# Reading a nanobody interface on a phosphate transport regulator

## The starting design and how it sits

The target is a phosphate transport regulator from Clostridia, possibly one domain of it, and the binder is a nanobody. Every structure here is computed, and every verdict on binding rests on a prediction, not a measurement.

Target sequence: MARKGENEYFTLFVKMSEVALRTHKMLTEILTDFEPDKLSEQLERLHELESEGDRHTHELMKRVAKDFVTPIERDDIIALGRELDDITDNIEDILIKIYMYNIKSITPEAMDILKVVGQCCEKVNNLVVEFPNFRRSDSIMKDIVEINHLEELGDDLYIQAFRSLYAKGGDPLEVIAWSEVYRQLEKCCDTCEHAADVVECVIVKNT

Starting nanobody: QVQLQESGGGLVQAGGSLRLSCAASGNTRHIRVMGWYRQAPGKEREFVAAINRPGRPSYADSVKGRFTISRDNAKNTVYLQMNSLKPEDTAVYYCASRLGEYWGQGTQVTVSS

Structure prediction before any mutation:
Amino acid sequence: MARKGENEYFTLFVKMSEVALRTHKMLTEILTDFEPDKLSEQLERLHELESEGDRHTHELMKRVAKDFVTPIERDDIIALGRELDDITDNIEDILIKIYMYNIKSITPEAMDILKVVGQCCEKVNNLVVEFPNFRRSDSIMKDIVEINHLEELGDDLYIQAFRSLYAKGGDPLEVIAWSEVYRQLEKCCDTCEHAADVVECVIVKNT
Amino acid sequence: QVQLQESGGGLVQAGGSLRLSCAASGNTRHIRVMGWYRQAPGKEREFVAAINRPGRPSYADSVKGRFTISRDNAKNTVYLQMNSLKPEDTAVYYCASRLGEYWGQGTQVTVSS
């Protein structure tokens, strides 16, 4: 029953980033031992994680609307919460697209990009764990710089995967499907970078 | 290495407007948050406004409603539109990025009564 004002917001950010990590881990397991006939069941399991993240987002939005005092500006809480929720949603969308396009096997290029997505998610989690200390921490900027580096790596891998896809050619439906999946993978890295941008702006504004 | 170059400062009457620009050049790939700071004589440098790459702005309370920050990513340039200027806004305005790793040379803004 005790209210912890500032700690509640930072705790919710951590919970949301942890859901993203667990969603990435589950997706990696699904794609590593890929069984297309089980995708409908696997989508339900992955969606349960997205629902958990959504409940944290709803709690965050309720608190920011109701609390008289917040630890940082309300618009910043809303922006960071939205970006963190989008990470989980965008990871789930990878599997949704694999199902929608009836993909039967996973390319090694997809697994390479997905590994970078996981590294981005880990750094975002490190970032939000340290976020309560943002006025004193030197490590937050190092995490932000590393997220920028990882997004650059993800983008480079995406470009290489896209070029390889078109160089091979073949069935146009497969090319369309994989173009969309590769784009979704890169979008996950970009969303992690957007979360880092919100944190950087909070630090700039309050220090 | 990144270079930040401010322009647009000058002398203006109270109630007037100025628009500052900050052009970034060099290795700008990792320059995502850019901001404006100011320093009046005998005072500490203070935050004015910042903007991220998608264009979401942040403002100090003292300038909210009067100043507008914007950016043109194609030009690597950030703008600060300063309206309803007050003598208290008189300062050297600096463009900065990466929590102060990169700073411009500054541009003088003087608001006369």
């Amino acid at each position: 029953m005790a209210r912890k004002g500032e700690n509640e917001y930072f705790t919710l950010f951590v919970k949301m980033s942890e859901v993203a990590l667990r969603t990435h881990k589950m997706l990696t397991e699904i794609l590593t031992d890929f069984e297309p006939d089980k995708l409908s069941e696997q989508l339900e399991r992955l969606h349960e994680l997205e629902s958990e993240g959504d409940r944290h987002t709803h709690e965050l939005m309720k608190r920011v609307a109701k609390d008289f005092v917040t630890p940082i500006e309300r618009d910043d809480i809303i922006a960071l919460g939205r970006e963190l929720d989008d990470i989980t949603d965008n990871i789930e969308d990878i599997l949704i697209k694999i199902y929608m396009y009836n993909i039967k096997s996973i390319t090694p290029e997809a697994m390479d990009i997905l590994k970078v997505v996981g590294q981005c998610c880990e750094k975002v989690n490190n970032l939000v764990v340290e976020f309560p200390n943002f006025r004193r921490s030197d490590s937050i900027m190092k995490d932000i710089v590393e997220i920028n580096h990882l997004e650059e790596l993800g983008d480079d891998l995406y470009i290489q995967a896209f070029r390889s896809l078109y160089a091979k050619g073949g069935d146009p439906l497969e090319v369309i499907a994989w173009s969309e999946v590769y784009r979704q993978l890169e979008k996950c890295c970009d969303t992690c970078e957007h979360a880092a941008d919100v944190v950087e702006c909070v630090i700039v504004k309050n220090t | 290495q990144v270079q930040l170059q401010e322009s647009g400062g000058g002398l203006v009457q109270a109630g007037g407007s100025l628009r500052l620009s900050c052009a970034a050049s060099g290795n700008t790939r990792h320059i995502r948050v850019m901001g404006w700071y100011r320093q009046a004589p005998g005072k500490e440098r203070e935050f004015v406004a910042a903007i991220n790459r998608p264009g979401r702005p942040s403002y100090a309370d003292s300038v909210k409603g009067r100043f507008t920050i914007s950016r043109d990513n194609a030009k690597n340039t950030v703008y600060l539109q300063m309206n309803s200027l007050k003598p208290e806004d008189t300062a050297v305005y600096y463009c900065a990025s990466r929590l102060g790793e990169y700073w411009g040379q500054g541009t003088q803004v003087t608001v006369s009564s």

The nanobody sits mostly on target helices rich in acidic residues. In CDR1, R29 forms a salt bridge with target E152, H30 hydrogen-bonds to E152 and packs on N148, and R32 forms salt bridges with E193 and D197. In CDR2, N52 lies on C201, R56 pairs with D76 and reaches the backbone of D75, and S58 rests on K205. In CDR3, R98 and L99 cover M141, and L99 also meets I203 and V204. Framework residue F47 packs on V204 and K205.

Each variant below is compared with the running best, which at first is this starting design. A variant's replacements are kept only if it outranks the running best.

## CDR1 at N148 and E152, with CDR2 at K205

Q: H30 lies in CDR1, facing an acidic residue. What happens with H30→R, which brings a longer, positively charged side chain?

A: It ranks lower than the running best. H30 packs on target N148 and hydrogen-bonds to E152, while R30 has no reliably modelled position. Positive charge should suit E152, but R29 already pairs with that residue, so a second arginine may add little.

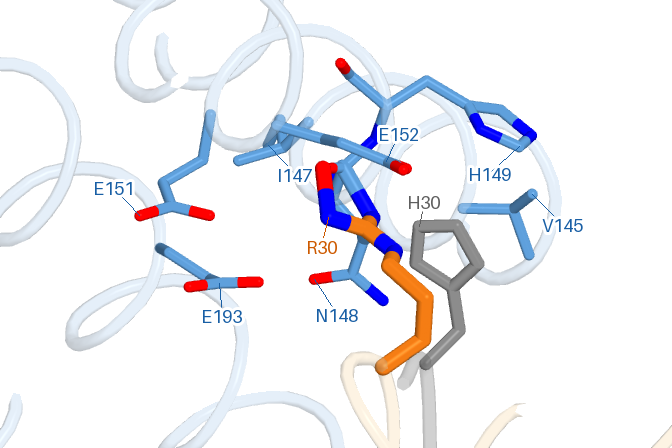
Close-up of H30→R with target residues including N148, H149 and E152; the old side chain is gray, the new one orange and the target's residues blue. Dashes in these pictures mark polar contacts in a single prediction; the description keeps to bonds found in a majority of the models.

Q: What if H30→R is joined by S58→N, which puts a larger polar side chain in CDR2?

A: H30→R/S58→N is predicted to be deleterious. The histidine's contacts with N148 and E152 and the serine's packing on K205 are replaced by two side chains that the model cannot place with confidence. The result belongs to the pair, and the contacts do not divide the blame.

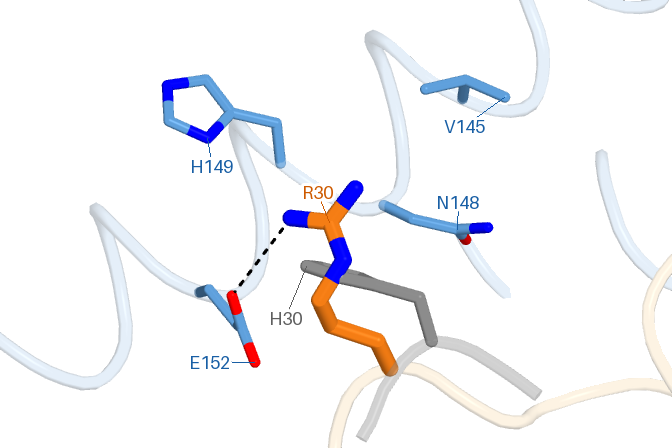
Close-up of H30→R in the paired variant, with target residues V145, N148, H149 and E152.

## CDR2 and CDR3 between D76, M141 and C201

Q: R56 in CDR2 faces D75 and D76. How does R56→Y do, trading a charge for an aromatic ring with a hydroxyl?

A: It underperforms the running best in silico. R56 has a salt bridge with D76, a hydrogen bond to the backbone of D75 and packing on A79. Tyrosine cannot replace the salt bridge, which probably counts against it, though its own position is too uncertain to read.

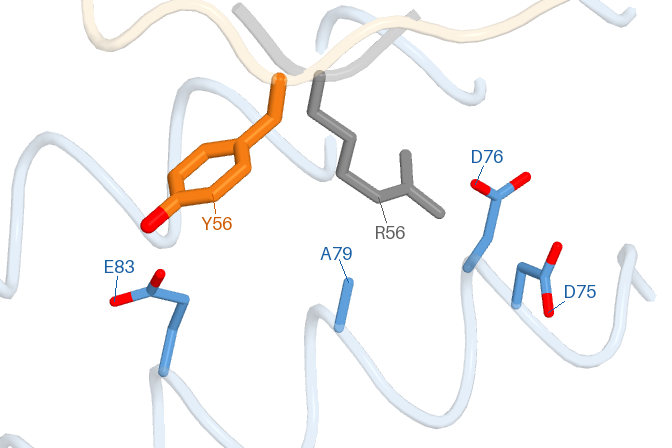
Close-up of R56→Y with target residues D75, D76, A79 and E83.

Q: R98 in CDR3 lies on M141. Does R98→K, which keeps the positive charge, make a difference?

A: Yes, it is expected to reduce affinity. Arginine packs on M141, whereas the lysine has no dependable placement. Since the charge is unchanged, charge alone evidently does not account for what R98 contributes.

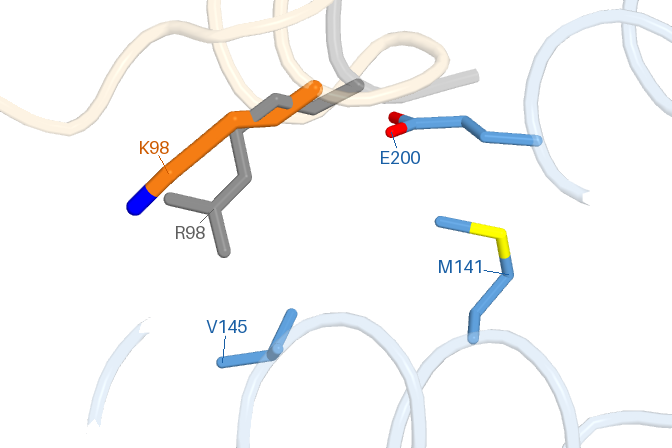
Close-up of R98→K with target residues M141, V145 and E200.

Q: N52 sits in CDR2 against C201. What does N52→H, a bulkier ring, do there?

A: It ranks below the running best. N52 packs on C201, and the model gives no trustworthy position for H52. Extra bulk may be unwelcome at this spot, but the contacts alone cannot settle that.

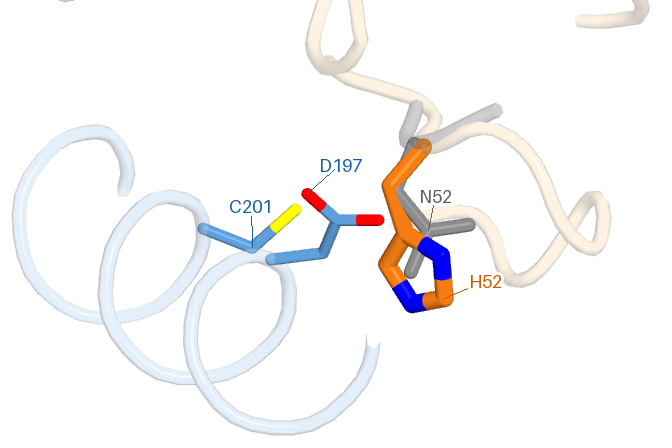
Close-up of N52→H with target residues D197 and C201.

## CDR1 and CDR2 along the E152 and D197 helices

Q: Back in CDR1, how does H30→L fare, with a greasy side chain in place of a polar one?

A: It is predicted to be deleterious. Leucine's side chain cannot make the hydrogen bond that H30 makes to E152, a likely cost beside an acidic residue. Its placement is uncertain, so any new packing goes unseen.

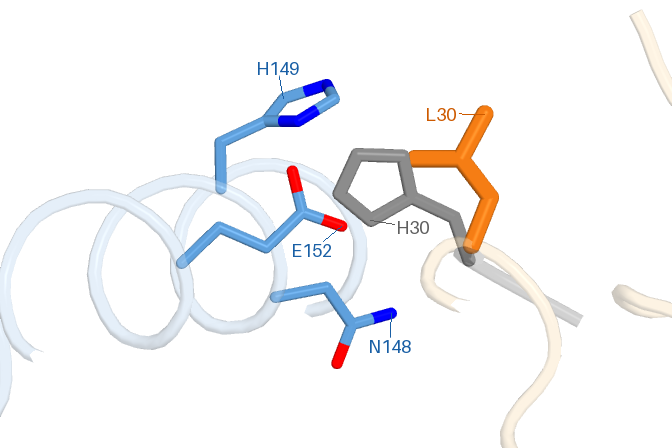
Close-up of H30→L with target residues N148, H149 and E152.

Q: And N52→S, which makes the CDR2 side chain smaller while keeping it polar?

A: This variant outperforms the running best by a wide margin in silico, so S52 is carried forward. Oddly, the visible contact shrinks: N52 packs on C201, while S52 only grazes D197 and C201. A small residue may simply fit better here, but the contacts do not explain so large a gain.

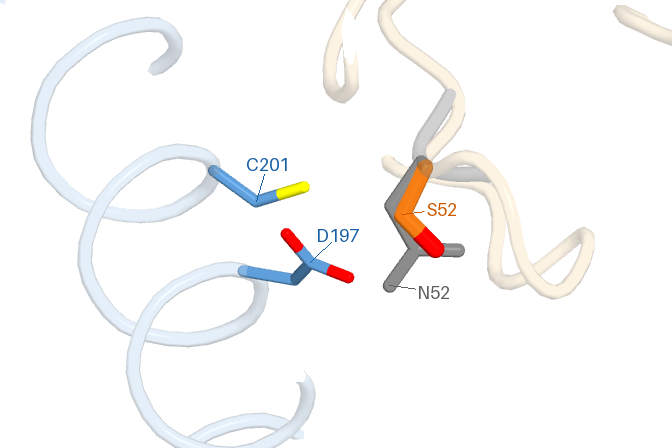
Close-up of N52→S with target residues D197 and C201.

Q: With S52 in place, what does the pair H30→R/S58→N do?

A: It ranks far lower than the new running best. R30 makes only light contact with N148 and E152, losing the histidine's hydrogen bond to E152 and its packing on H149. N58 gains a hydrogen bond to K205 and touches C201, and binder residues V33, R98 and L99 each pick up a contact. Those gains evidently do not compensate, though which replacement does the harm stays open.

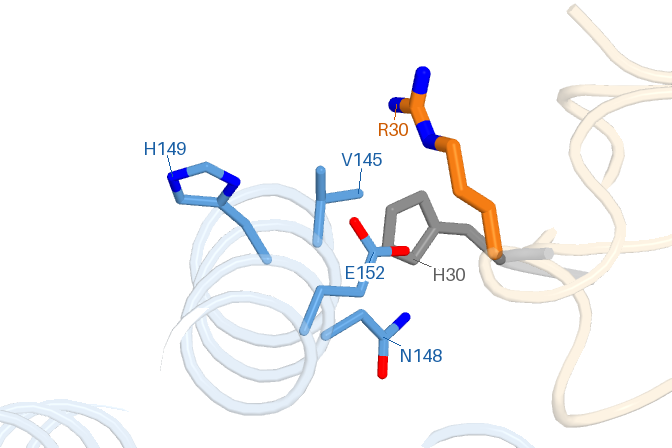
Close-up of H30→R in the paired variant, with target residues V145, N148, H149 and E152.

## CDR2 and CDR3 around D76, E200 and K205

Q: What follows from S58→N/R98→K, one replacement in CDR2 and one in CDR3?

A: The variant is predicted to be strongly deleterious. S58 packs on K205, and R98 now lies lightly against M141, V145 and E200. Neither new side chain is placed with confidence, so the structure offers no clear cause and no way to separate the two.

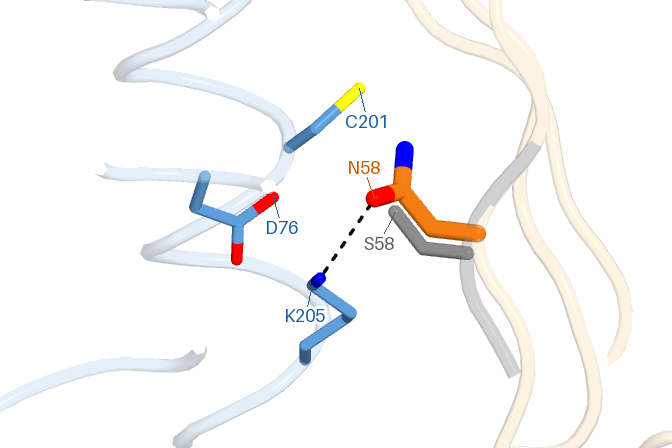
Close-up of S58→N with target residues D76, C201 and K205.

Q: How about R56→F/S58→Q, an aromatic ring without a hydroxyl beside a longer polar side chain?

A: It underperforms by a large margin in silico. F56 merely brushes C201 and gives up the arginine's contacts with D75, D76 and A79. Q58 does hydrogen-bond to D76 and packs on C201 and K205, yet that does not rescue the pair. A plausible reason is that phenylalanine has no polar group to offer the two aspartates.

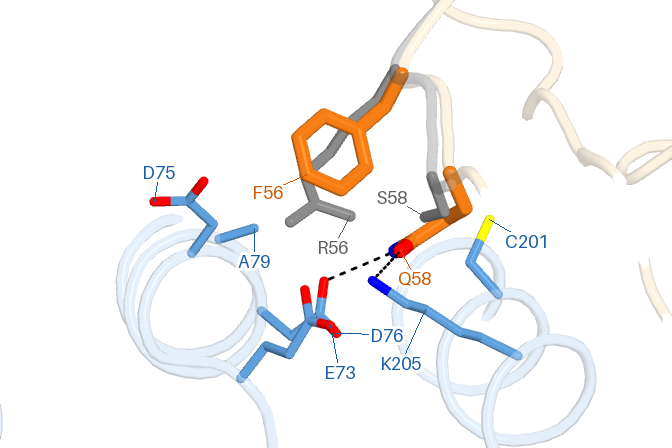
Close-up of S58→Q and R56→F with target residues E73, D75, D76, A79, C201 and K205.

Q: What does R56→Y do by itself now that S52 is present?

A: It is expected to reduce affinity sharply. This time the tyrosine is well placed: it hydrogen-bonds to D76 and to the backbone of D75 and D76, and packs on A79 and C201. The salt bridge with D76 is gone, as is a hydrogen bond from binder Y37 to the backbone of V204. The lost charge pairing may matter, but such a rich set of contacts makes the size of the drop hard to explain.

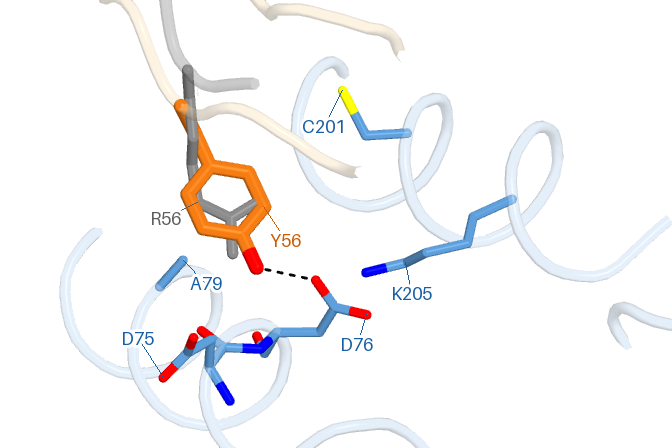
Close-up of R56→Y with target residues D75, D76, A79, C201 and K205.

Q: And R98→K alone, on the same S52 background?

A: It ranks far below the running best. Arginine's contacts with M141, V145 and E200 are light, but lysine has no settled position at all. Both carry a positive charge, so arginine's larger polar head group is a possible reason for the preference.

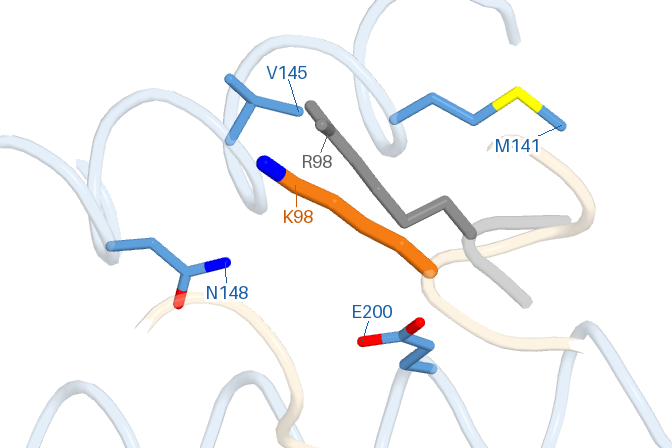
Close-up of R98→K with target residues M141, V145, N148 and E200.

## CDR2 together with the CDR3 tip

Q: What if R56→Y is combined with G100→L, which adds a greasy side chain in CDR3?

A: The pair is predicted to be highly beneficial and becomes the running best, so Y56 and L100 join S52. Y56 hydrogen-bonds to D76 and to the backbone of D75 and D76, and packs on A79, V198 and C201. R98 gains a hydrogen bond to the backbone of V204. Since Y56 alone does badly, L100 turns the result around in its presence. Yet neither G100 nor L100 holds a steady target contact, so any benefit may be indirect, perhaps through the shape of the loop.

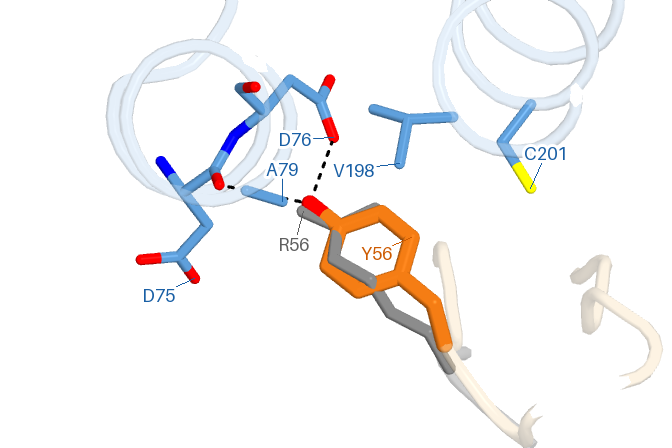
Close-up of R56→Y in the paired variant, with target residues D75, D76, A79, V198 and C201.

Q: How do A50→P/L99→I fare, one at CDR2 and the other in CDR3?

A: They rank far lower together. A50 only skims V204, while L99 packs on M141, V145 and E200. Neither replacement is confidently placed. Proline restricts the backbone and isoleucine changes the side chain's shape, but the pair cannot show which matters.

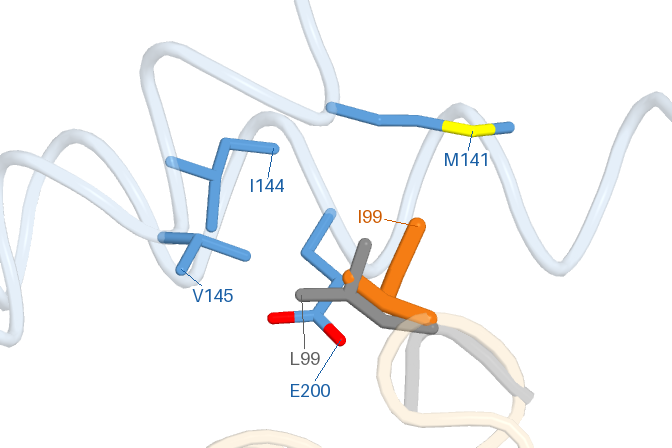
Close-up of L99→I with target residues M141, I144, V145 and E200.

Q: What about L99→W, a much larger aromatic side chain at that CDR3 position?

A: It is predicted to be strongly deleterious. W99 still packs on M141 and E200 but loses V145. The added bulk probably suits this site less well than leucine does.

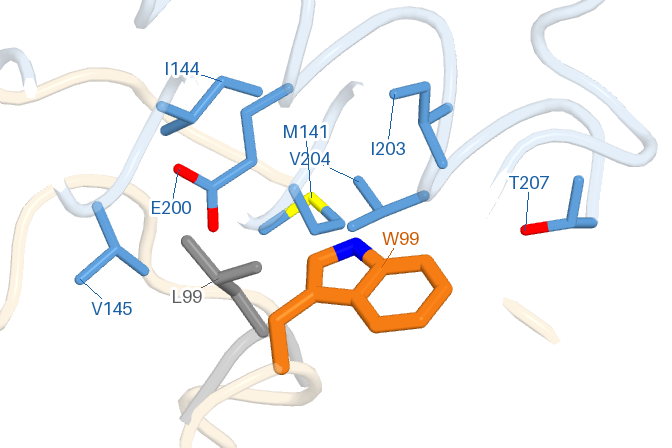
Close-up of L99→W with target residues M141, I144, V145, E200, I203, V204 and T207.

The overall best is therefore the design carrying N52→S, R56→Y and G100→L, which ranks far above the start in silico.

Best design: QVQLQESGGGLVQAGGSLRLSCAASGNTRHIRVMGWYRQAPGKEREFVAAISRPGYPSYADSVKGRFTISRDNAKNTVYLQMNSLKPEDTAVYYCASRLLEYWGQGTQVTVSS

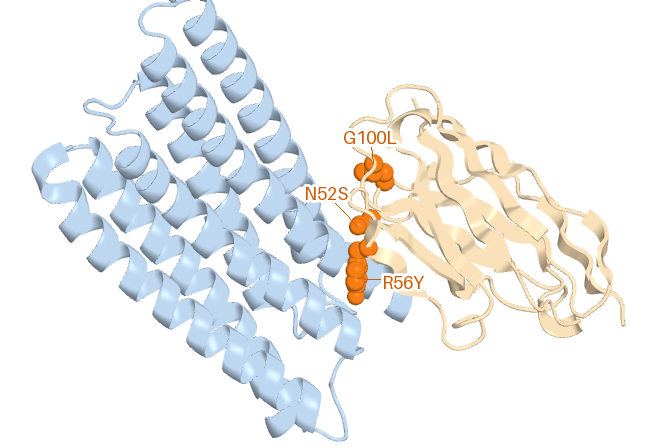
The whole complex, with the target pale blue, the binder pale orange and the side chains that differ from the start shown as orange spheres.

## What this target wants from a binder

The predictions favor a polar and positively charged CDR1 facing the acidic helices. R32 keeps its salt bridges with E193 and D197 in the best design, and R29 still packs on E152, though neither was varied. At position 30, histidine is favored for its hydrogen bond to E152: leucine and arginine both rank lower, so added charge is no substitute.

At position 52, small and polar is the better guess, with serine well ahead of asparagine and histidine behind it. Position 56 wants a side chain that can hydrogen-bond around D75 and D76, but its best choice depends on context: tyrosine is favored only alongside L100, and L100 has not been tried without it. Phenylalanine fails there, though only in company with Q58.

In CDR3, keep arginine at 98, where lysine does poorly alone and in combination; in the best design R98 hydrogen-bonds to T207 and to the backbone of V204. Keep leucine at 99 against M141 and V145, and avoid tryptophan. Isoleucine at 99 and proline at 50 are doubtful, having been tried only together. Serine at 58 is a cautious default, since asparagine and glutamine there have appeared only beside other replacements.

The broader lesson is that more contacts do not guarantee a better predicted rank, and that a replacement which fails alone can still succeed with the right partner.